# Tuning a nanobody against glutaredoxin

The target is glutaredoxin: MIEIYGIPKEAYHCYGCISAMKLLDDLGIPYTLKPVFKQVGVDIIPDRDMIEELAGRLNSKSLRFVYPQIFINNEHIGGYKELRAIYDY

The starting nanobody, numbered sequentially along its chain, is: QVQLVESGGGLVQPGGSLRLSCAASGFTGSIDKLAWFRQAPGKEREGVSWLNVETGRPTYVDSVKDRFTISRHNANNTVYLQMNMLKPEDTAIYYCAAYLFERRSFSFVLDFYWGQGTQVTVSS

Computed backbone of the complex, before any changes:
């Protein structure tokens, strides 16, 4: 089970988020995107509830994170670089 | 230290007005958006209004459109919410928020801050 906390491209262009999803899509590996922005009216704003969920999983006092943040079977592995090291070899 | 300090809340009669202020300080990067959120008792926190700092474009949720005005004073990162024609449904704790964005080669940094909130009560 792979979970990606990331930024939907409609909000901001997150190269690492896009690359992680493309890598897994190309390999046919399922994952859940957990977007840290949500739609409010015609705009997209940070999803504090999702960001606090991530903070809880990382045991972090801060809501400042680098994205993407990736979990495999509930284990935090890091971002795109770490995912690529696992699957692109 | 990043600080967001709200003020201007209080008790007001229906149809009345309040002006909320949020003083933002201690930021080391460029602020992308300044925003107001609110949370009524027993309800989820919801966005009210936000301001794109680069363009100056304001955005409002439908329930406050034409009654509330978000503004910013002279690039000093003080944001205001002018609330007119207040209704009992506007009763909530109002929070100021700021978003900072940094793109990197393989990652994206999002910094997100809330104030402590200021109570607005609209009651006869």
């Amino acid at each position: 089970m792979i979970e990606i906390y990331g930024i939907p491209k409609e909000a901001y262009h997150c190269y690492g988020c896009i690359s992680a999803m493309k890598l897994l899509d190309d390999l046919g590996i399922p994952y859940t995107l957990k977007p840290v922005f949500k739609q409010v009216g015609v705009d997209i704003i940070p999803d504090r509830d999702m960001i606090e969920e991530l903070a809880g999983r990382l045991n972090s006092k801060s809501l400042r994170f680098v994205y993407p943040q990736i979990f495999i079977n509930n284990e935090h592995i890091g971002g795109y670089k770490e995912l690529r090291a696992i699957y692109d070899y | 230290q990043v600080q967001l300090v709200e003020s201007g809340g209080g008790l007001v009669q229906p149809g009345g007005s309040l002006r909320l202020s949020c003083a933002a300080s201690g930021f080391t990067g460029s602020i992308d958006k300044l925003a107001w959120f609110r949370q009524a008792p027993g309800k989820e926190r919801e966005g009210v209004s936000w301001l794109n700092v680069e363009t100056g474009r304001p955005t409002y949720v439908d329930s406050v459109k034409d009654r509330f005005t978000i503004s910013r004073h002279n690039a000093n990162n003080t944001v205001y919410l002018q609330m007119n024609m207040l209704k009992p449904e506007d009763t909530a704790i109002y929070y100021c928020a700021a978003y900072l964005f940094e793109r990197r080669s393989f990652s994206f940094v999002l910094d997100f801050y809330w104030g402590q909130g200021t109570q607005v009560t609209v009651s006869s």

All structures, and the effect of every replacement, are computed predictions rather than measurements.

## Round 1: p.Lys33Tyr/p.Phe101Ile/p.Phe108Ile/p.Asp111Asn

In the binder's CDR1 loop, Lys33 only grazes the target. In CDR3, Phe101 rests on target Tyr12, Phe108 lies against target Ile7, Cys14 and Tyr67, and Asp111 forms a salt bridge with target Arg64. Is this variant affinity-enhancing, affinity-reducing or neutral?

Prediction: Strongly affinity-enhancing. It becomes the current lead.

Tyr33 now meets target Tyr12, Phe37, Ile45 and Pro46 and hydrogen-bonds to the Ile44 backbone. The isoleucines keep most of the old contacts, and Asn111 hydrogen-bonds to target Arg64. Filling the space around position 33 plausibly helps, though no replacement is tested alone.

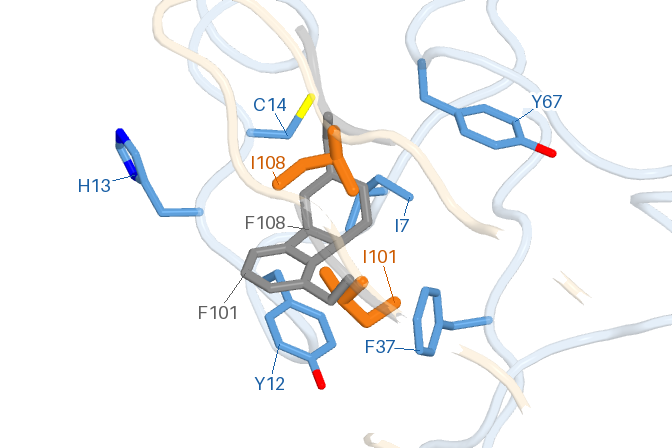
The p.Phe108Ile and p.Phe101Ile replacements near target Ile7, Tyr12 and Cys14, with old side chains gray, new ones orange and target residues blue. Each close-up shows one of several predicted models, with close polar atoms joined by dashes; the description keeps to bonds found in a majority of the models.

## Round 2: p.Trp50Met/p.Tyr99Ala

Binder Trp50, in CDR2, leans on target Ile45, and Tyr99, in CDR3, on target Pro46. What would you expect from shrinking both?

Prediction: Expect much weaker binding. The current lead stays.

Met50 reaches target Ile45 and Pro46, but Ala99 scarcely meets that proline. Removing broad aromatic surfaces from this nonpolar strand is a likely cost.

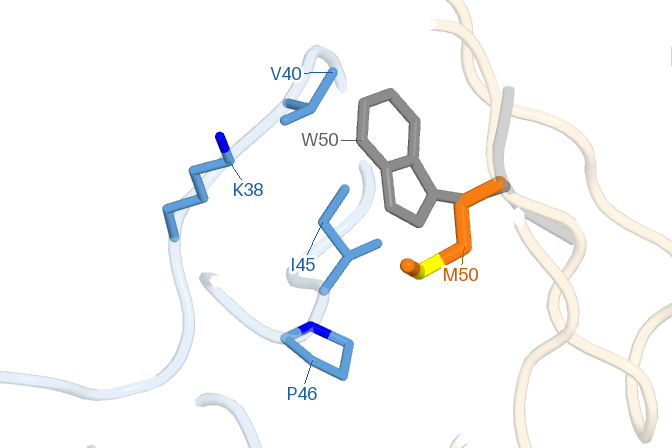
The p.Trp50Met replacement beside target Lys38, Val40, Ile45 and Pro46.

## Round 3: p.Ile108Glu/p.Val109Trp

In CDR3, Ile108 sits against target Ile7 and Cys14 and pairs its backbone with target Tyr67. Val109 touches target Arg64 and Val66. Do these replacements raise, lower or preserve binding?

Prediction: They lower it sharply and are dropped.

The variant cannot be placed reliably, so its contacts are unknown. A charge in a nonpolar spot, or a bulky ring next door, may unseat the loop.

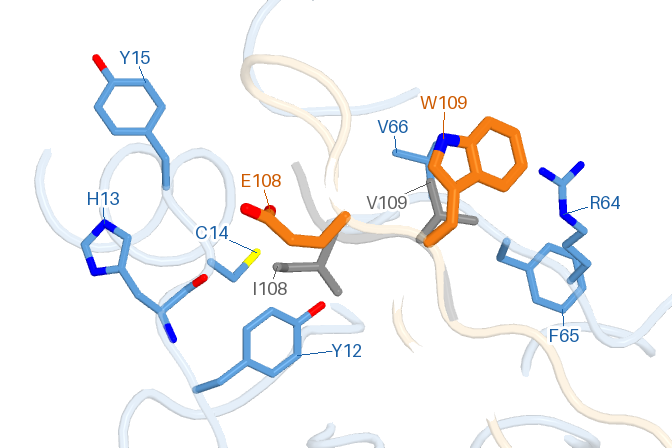
The p.Ile108Glu/p.Val109Trp sites with target Cys14, Arg64, Phe65 and Val66.

## Round 4: p.Phe106Gln/p.Ser107Tyr

CDR3's Phe106 lies on Tyr15 of a target helix, its backbone bonded to neighboring Gly16. Ser107 brushes target Val66 and Tyr67. How would you classify this variant's effect on affinity?

Prediction: Strongly affinity-reducing. The current lead is unchanged.

Gln106 keeps the same interactions and Tyr107 presses on target Val66, but binder Tyr33 loses target Tyr12 and Phe37. Added bulk at 107 may shift the binder at the expense of another loop.

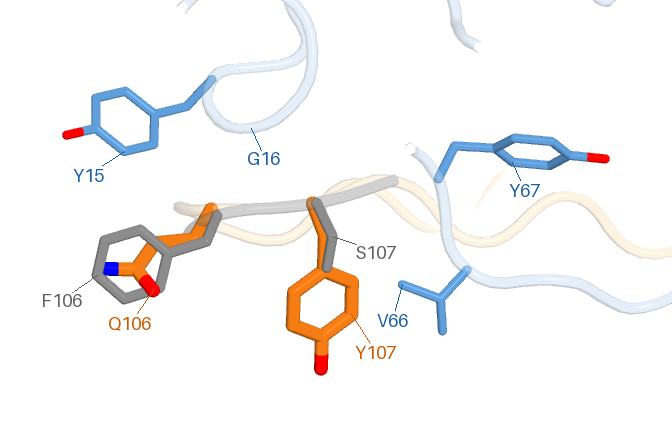
The p.Phe106Gln/p.Ser107Tyr pair near target Tyr15, Gly16, Val66 and Tyr67.

## Round 5: p.Tyr99Arg/p.Phe112Tyr

Near opposite ends of CDR3, Tyr99 covers target Pro46 and Phe112 contacts target Arg48 and Leu63. What would you expect with arginine and tyrosine in their places?

Prediction: Probably far weaker binding, so neither is kept.

No dependable bound structure emerges. The new charge or the added hydroxyl could be costly to bury against proline and leucine.

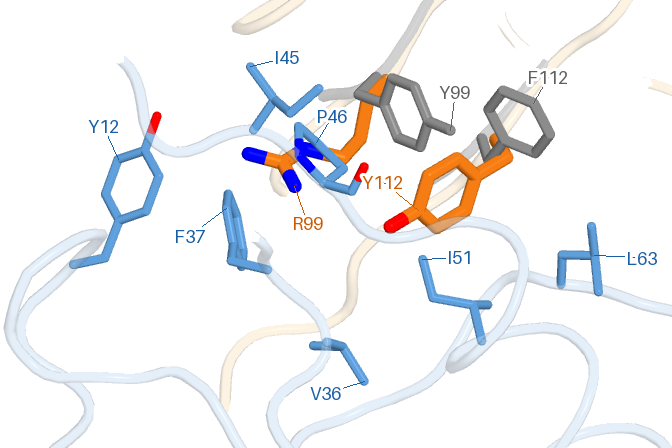
The p.Tyr99Arg/p.Phe112Tyr variant laid onto the earlier design's pose, with target Pro46, Ile51 and Leu63.

## Round 6: p.Tyr33Leu/p.Ile101Val

Binder Tyr33 spans target Tyr12, Phe37, Ile45 and Pro46, while Ile101 touches target Tyr12. Do these smaller side chains raise, lower or preserve binding?

Prediction: They lower it greatly. The current lead holds.

Val101 still reaches target Tyr12, but Leu33 merely skims target Ile45. The lost ring packing seems the likelier cause, and new contacts from binder Trp50 to target Val40 and Asp43 apparently cannot compensate.

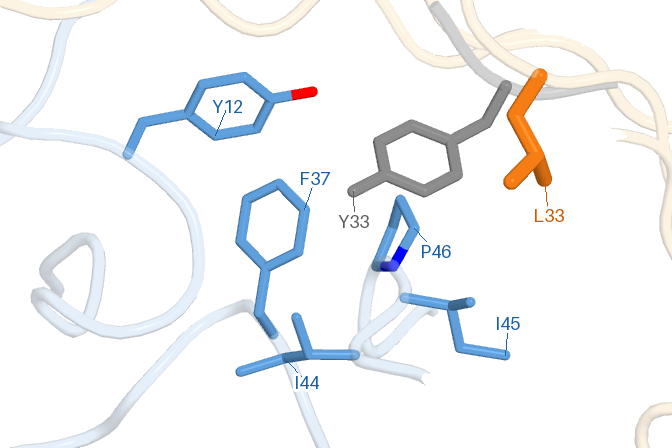
The p.Tyr33Leu replacement among target Tyr12, Phe37, Ile44, Ile45 and Pro46.

## Round 7: p.Thr59Arg/p.Ser105Lys

Thr59 in CDR2 rests on target Val40, and Ser105 in CDR3 hardly reaches target Tyr15. What would you expect from making both positively charged?

Prediction: Much weaker binding is likely. The pair is set aside.

Arg59 gains a salt bridge with target Asp43, and Lys105 remains peripheral. These contacts do not explain the drop, and they show that a new salt bridge is no guarantee of improvement.

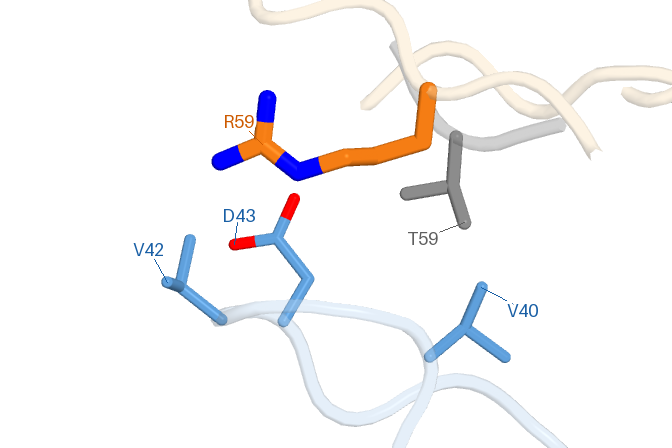
The p.Thr59Arg replacement beside target Val40, Val42 and Asp43.

## Round 8: p.Arg103Lys/p.Asn111Gly

In CDR3, Arg103 lies against target Tyr12, and Asn111 touches and hydrogen-bonds to target Arg64. Would you call this variant affinity-enhancing, affinity-reducing or neutral?

Prediction: Affinity-enhancing. Both replacements join the current lead.

Lys103 stays on target Tyr12, while Gly111 makes only faint contact with target Leu63 and Arg64. Binder framework residue Arg45 gains a backbone hydrogen bond with target Arg48, although binder Tyr33 lets go of target Ile44 and Ile45. Glycine's flexibility may let the loop settle better, but the lysine could also contribute.

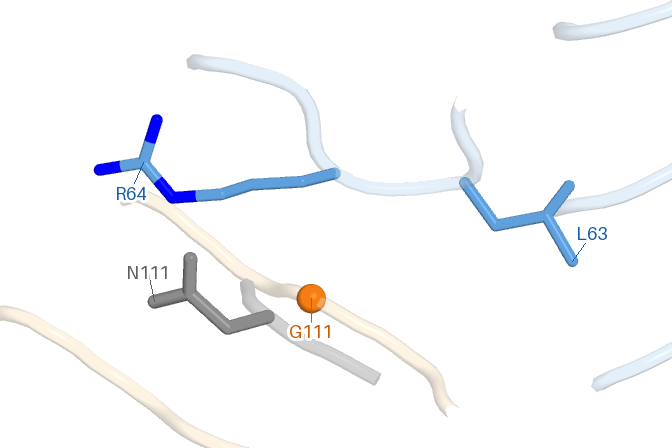
The p.Asn111Gly replacement next to target Leu63 and Arg64.

## Round 9: p.Arg104Ser/p.Ser105Asn/p.Phe106Leu/p.Tyr113His

CDR3's Arg104 sits near the like-charged target Arg64, which binder Tyr113 grazes. Phe106 covers target Tyr15, with Ser105 at its fringe. What would you expect from replacing all four?

Prediction: Expect a large loss of binding. None is carried forward.

Ser104 and His113 find no lasting partner, Asn105 stays marginal, and Leu106 keeps the old contacts. Any relief of charge repulsion is perhaps outweighed elsewhere: binder Tyr33, Thr59 and Tyr99 lose their packing against target Phe37, Asp43 and Ile51, respectively.

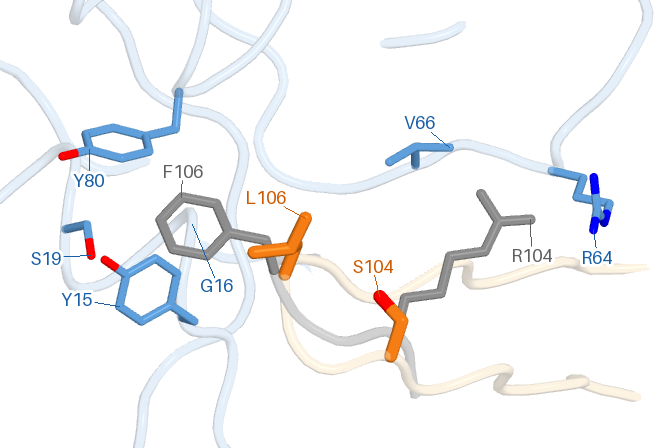
The p.Phe106Leu and p.Arg104Ser replacements with target Tyr15, Gly16 and Arg64.

## Round 10: p.Tyr99Ile/p.Phe112Leu

Binder Tyr99 contacts target Pro46 and Ile51. Phe112 lies against target Arg48 and Leu63 and bonds to the latter's backbone. Does swapping these rings for branched chains raise, lower or preserve binding?

Prediction: It lowers binding steeply, so the rings stay.

Leu112 retains those interactions, but Ile99 misses target Ile51, and binder Tyr33 comes off target Phe37 and Pro46. Hydrophobicity alone appears insufficient here; reach and shape probably matter too.

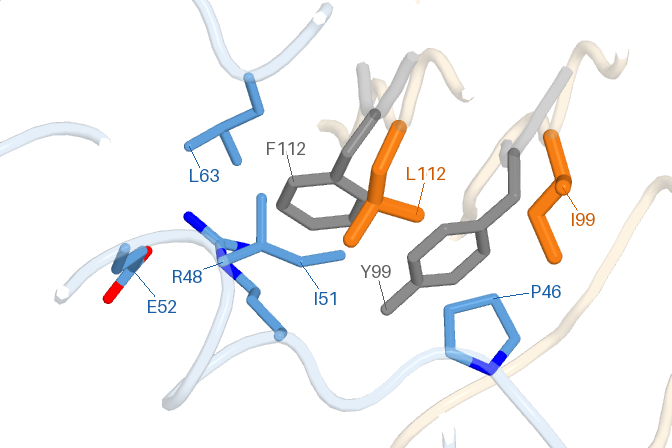
The p.Tyr99Ile/p.Phe112Leu pair near target Pro46, Arg48, Ile51 and Leu63.

## Round 11: p.Tyr99His/p.Val109Phe/p.Gly111Phe/p.Tyr113Leu

Within CDR3, Tyr99 meets target Pro46 and Ile51, and Val109 meets target Arg64 and Val66. Gly111 and Tyr113 just brush that arginine. How would you classify this variant's effect on affinity?

Prediction: Strongly affinity-reducing. The current lead remains.

Its position on the target is too uncertain to assign contacts. Large rings at 109 and 111 might crowd the target strand around Arg64, and histidine at 99 offers less surface than tyrosine.

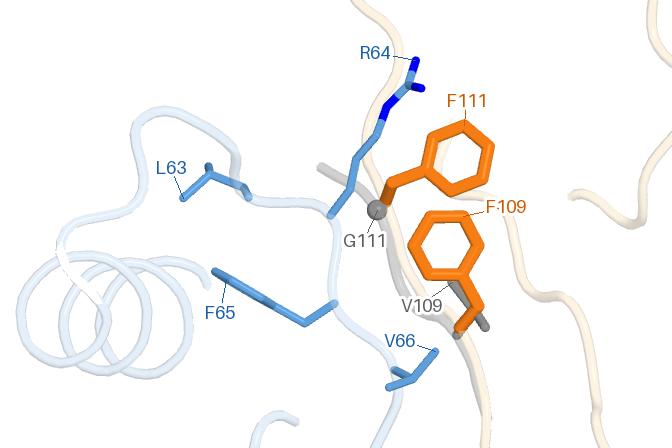
The p.Val109Phe and p.Gly111Phe sites along target Leu63, Arg64, Phe65 and Val66.

## Round 12: p.Glu102Tyr/p.Arg104Ile/p.Ser105Met/p.Gly111Tyr

CDR3's Glu102 forms a salt bridge with target Arg64, with binder Arg104 and Gly111 nearby. Ser105 skims target Tyr15. What would you expect from this more hydrophobic loop?

Prediction: Far weaker binding, probably. The variant is discarded.

There is no trustworthy complex to inspect. Losing the acidic partner of target Arg64, or adding bulk at 111, could be responsible.

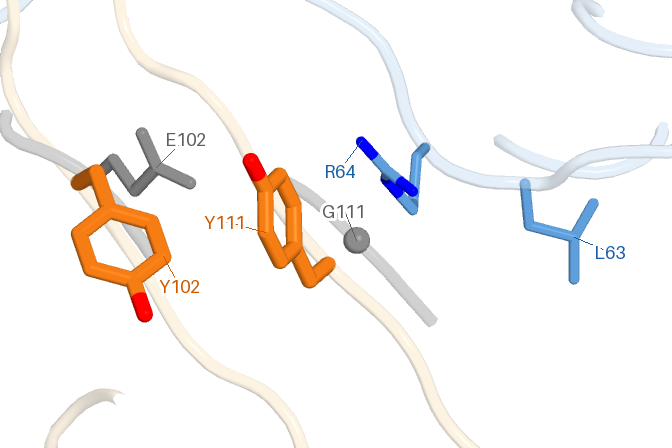
The p.Gly111Tyr and p.Glu102Tyr sites with target Leu63 and Arg64.

## Round 13: p.Lys103Asp/p.Leu110Asn

Binder Lys103 rests on target Tyr12. Leu110 nestles among target Val36, Ile51 and Tyr67, its backbone paired with target Phe65. Do these CDR3 replacements raise, lower or preserve binding?

Prediction: They lower it severely and are not retained.

The binding arrangement is unresolved. Asparagine is close to leucine in size but polar, so it probably suits that hydrophobic cluster poorly. The charge reversal at 103 may add to the cost.

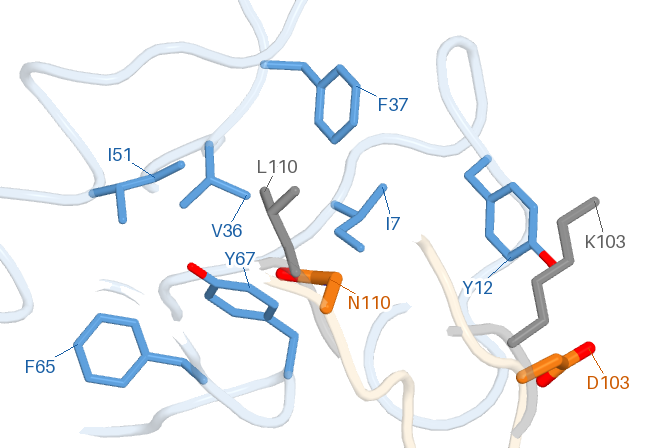
The p.Lys103Asp/p.Leu110Asn sites with target Tyr12, Val36, Ile51 and Tyr67.

## Round 14: p.Asp32Asn/p.Phe106Asp

Asp32 in CDR1 lightly touches target Tyr12. Phe106 lies on target Tyr15 and shares a backbone hydrogen bond with target Gly16. Is this variant affinity-enhancing, affinity-reducing or neutral?

Prediction: Roughly neutral. The current lead is kept.

Asn32 remains marginal. Asp106 gives up the packing on target Tyr15 but keeps the backbone bond, suggesting that the ring at 106 is dispensable.

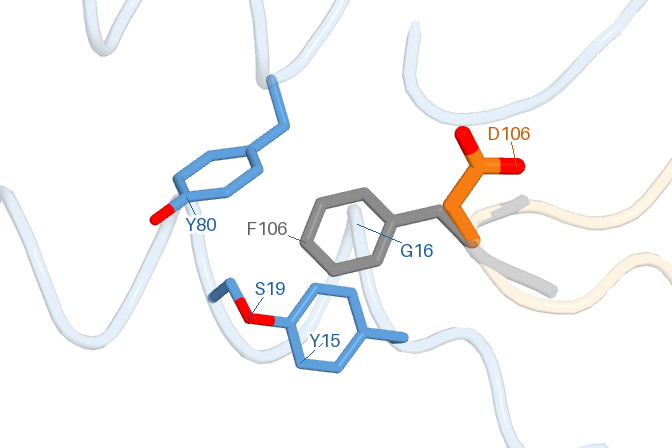
The p.Phe106Asp replacement near target Tyr15, Gly16, Ser19 and Tyr80.

## Round 15: p.Thr59Ile/p.Tyr99Leu/p.Ile101Trp/p.Gly111Ala

Binder Thr59 touches target Val40 and Ile45 and hydrogen-bonds to target Asp43. Tyr99 covers target Pro46 and Ile51, Ile101 meets target Tyr12, and Gly111 grazes target Arg64. What would you expect from these nonpolar replacements?

Prediction: Expect much weaker binding. All four are dropped.

Trp101 adds target Phe37 and Ala111 presses on target Arg64, but Ile59 lacks the hydrogen bond and Leu99 falls short of target Ile51. Binder Arg45 also loses its bond with target Arg48. Together, these losses may outweigh the added packing.

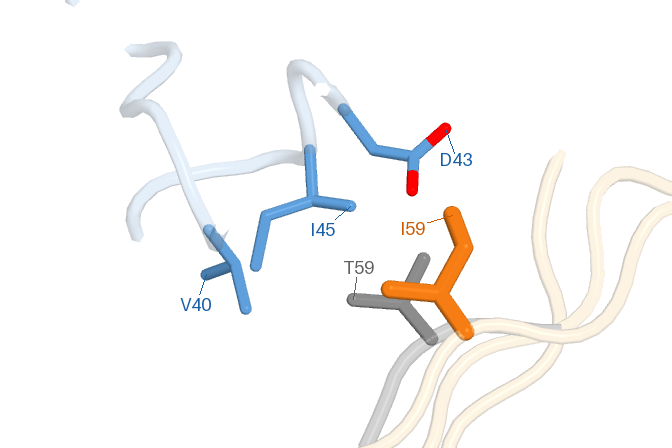
The p.Thr59Ile replacement beside target Val40, Asp43 and Ile45.

## Round 16: p.Lys103Ile/p.Phe106Asp/p.Ile108Val/p.Phe112Trp

Binder Lys103 and Phe106 lean on target Tyr12 and Tyr15, respectively. Ile108 contacts target Ile7, His13 and Cys14, and Phe112 bonds to the backbone of target Leu63. Does this combination raise, lower or preserve binding?

Prediction: It lowers binding greatly. The current lead stands.

Ile103 keeps its contact, but Asp106 leaves target Tyr15, Val108 loses target His13, and Trp112 loses the backbone bond. Since Asp106 is tolerated in round 14, the other replacements are likelier causes.

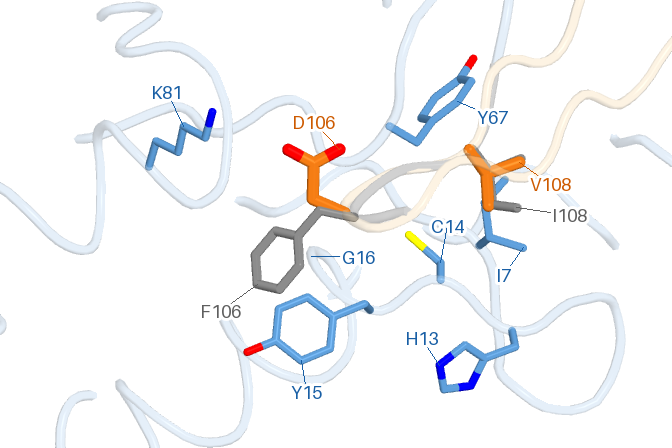
The p.Ile108Val and p.Phe106Asp replacements with target Ile7, His13, Cys14 and Tyr15.

## Round 17: p.Tyr33Asn/p.Trp50Phe/p.Val109Pro/p.Leu110Asn

Binder Tyr33 contacts target Tyr12, Phe37 and Pro46, and Trp50 covers target Lys38, Val40 and Ile45. Val109 and Leu110 run along the target strand from Arg64 to Tyr67. How would you classify this variant's effect on affinity?

Prediction: Strongly affinity-reducing. It is not adopted.

No convincing placement is found. Proline could distort the backbone pairing, while the asparagines remove nonpolar surface.

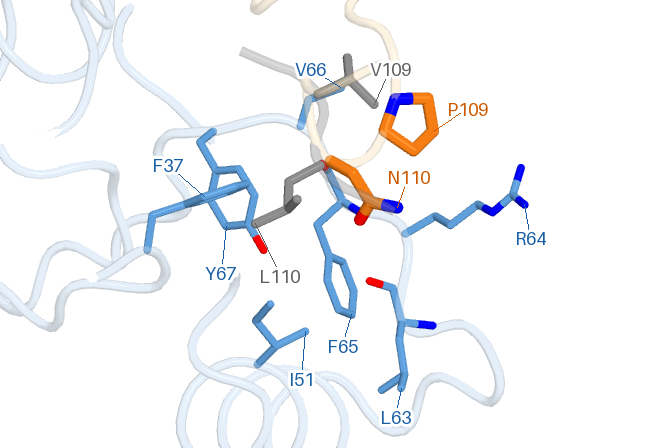
The p.Leu110Asn and p.Val109Pro sites near target Ile51, Arg64, Phe65, Val66 and Tyr67.

## The resulting design

The best design comes from round 8 and is predicted to bind far better than the start. It carries p.Lys33Tyr/p.Phe101Ile/p.Arg103Lys/p.Phe108Ile/p.Asp111Gly, and its interface is modelled with confidence.

Its sequence is: QVQLVESGGGLVQPGGSLRLSCAASGFTGSIDYLAWFRQAPGKEREGVSWLNVETGRPTYVDSVKDRFTISRHNANNTVYLQMNMLKPEDTAIYYCAAYLIEKRSFSIVLGFYWGQGTQVTVSS

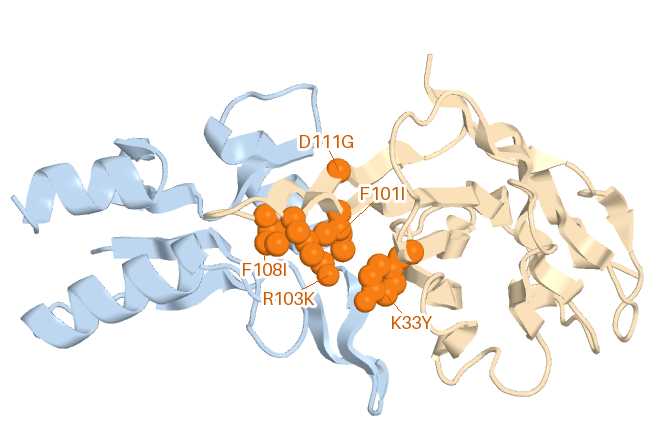
The whole final complex, with the target pale blue, the binder pale orange and side chains that differ from the start as orange spheres.

## What this target wants from a binder

Because the replacements come in groups, each position's preference is an inference. The predictions favor a CDR3 whose backbone at 106, 108, 110 and 112 hydrogen-bonds to target Gly16, Tyr67, Phe65 and Leu63, respectively. They favor medium-sized nonpolar side chains at binder Ile108, Val109 and Leu110, followed by a small Gly111 and an aromatic Phe112. The side chain at 106 appears more forgiving.

Around target Ile45 and Pro46, they favor the binder's aromatic Tyr33, Trp50 and Tyr99. Binder Ile101 and Lys103 cover target Tyr12, while polar partners complete the interface: Arg57 and Thr59 for target Asp43, and Glu102 for target Arg64.

The predictions argue against replacing the rings at binder positions 33 and 99, putting polar groups at 108 or 110, adding bulk at 107, 109 or 111, and buying a new local contact at the cost of packing elsewhere.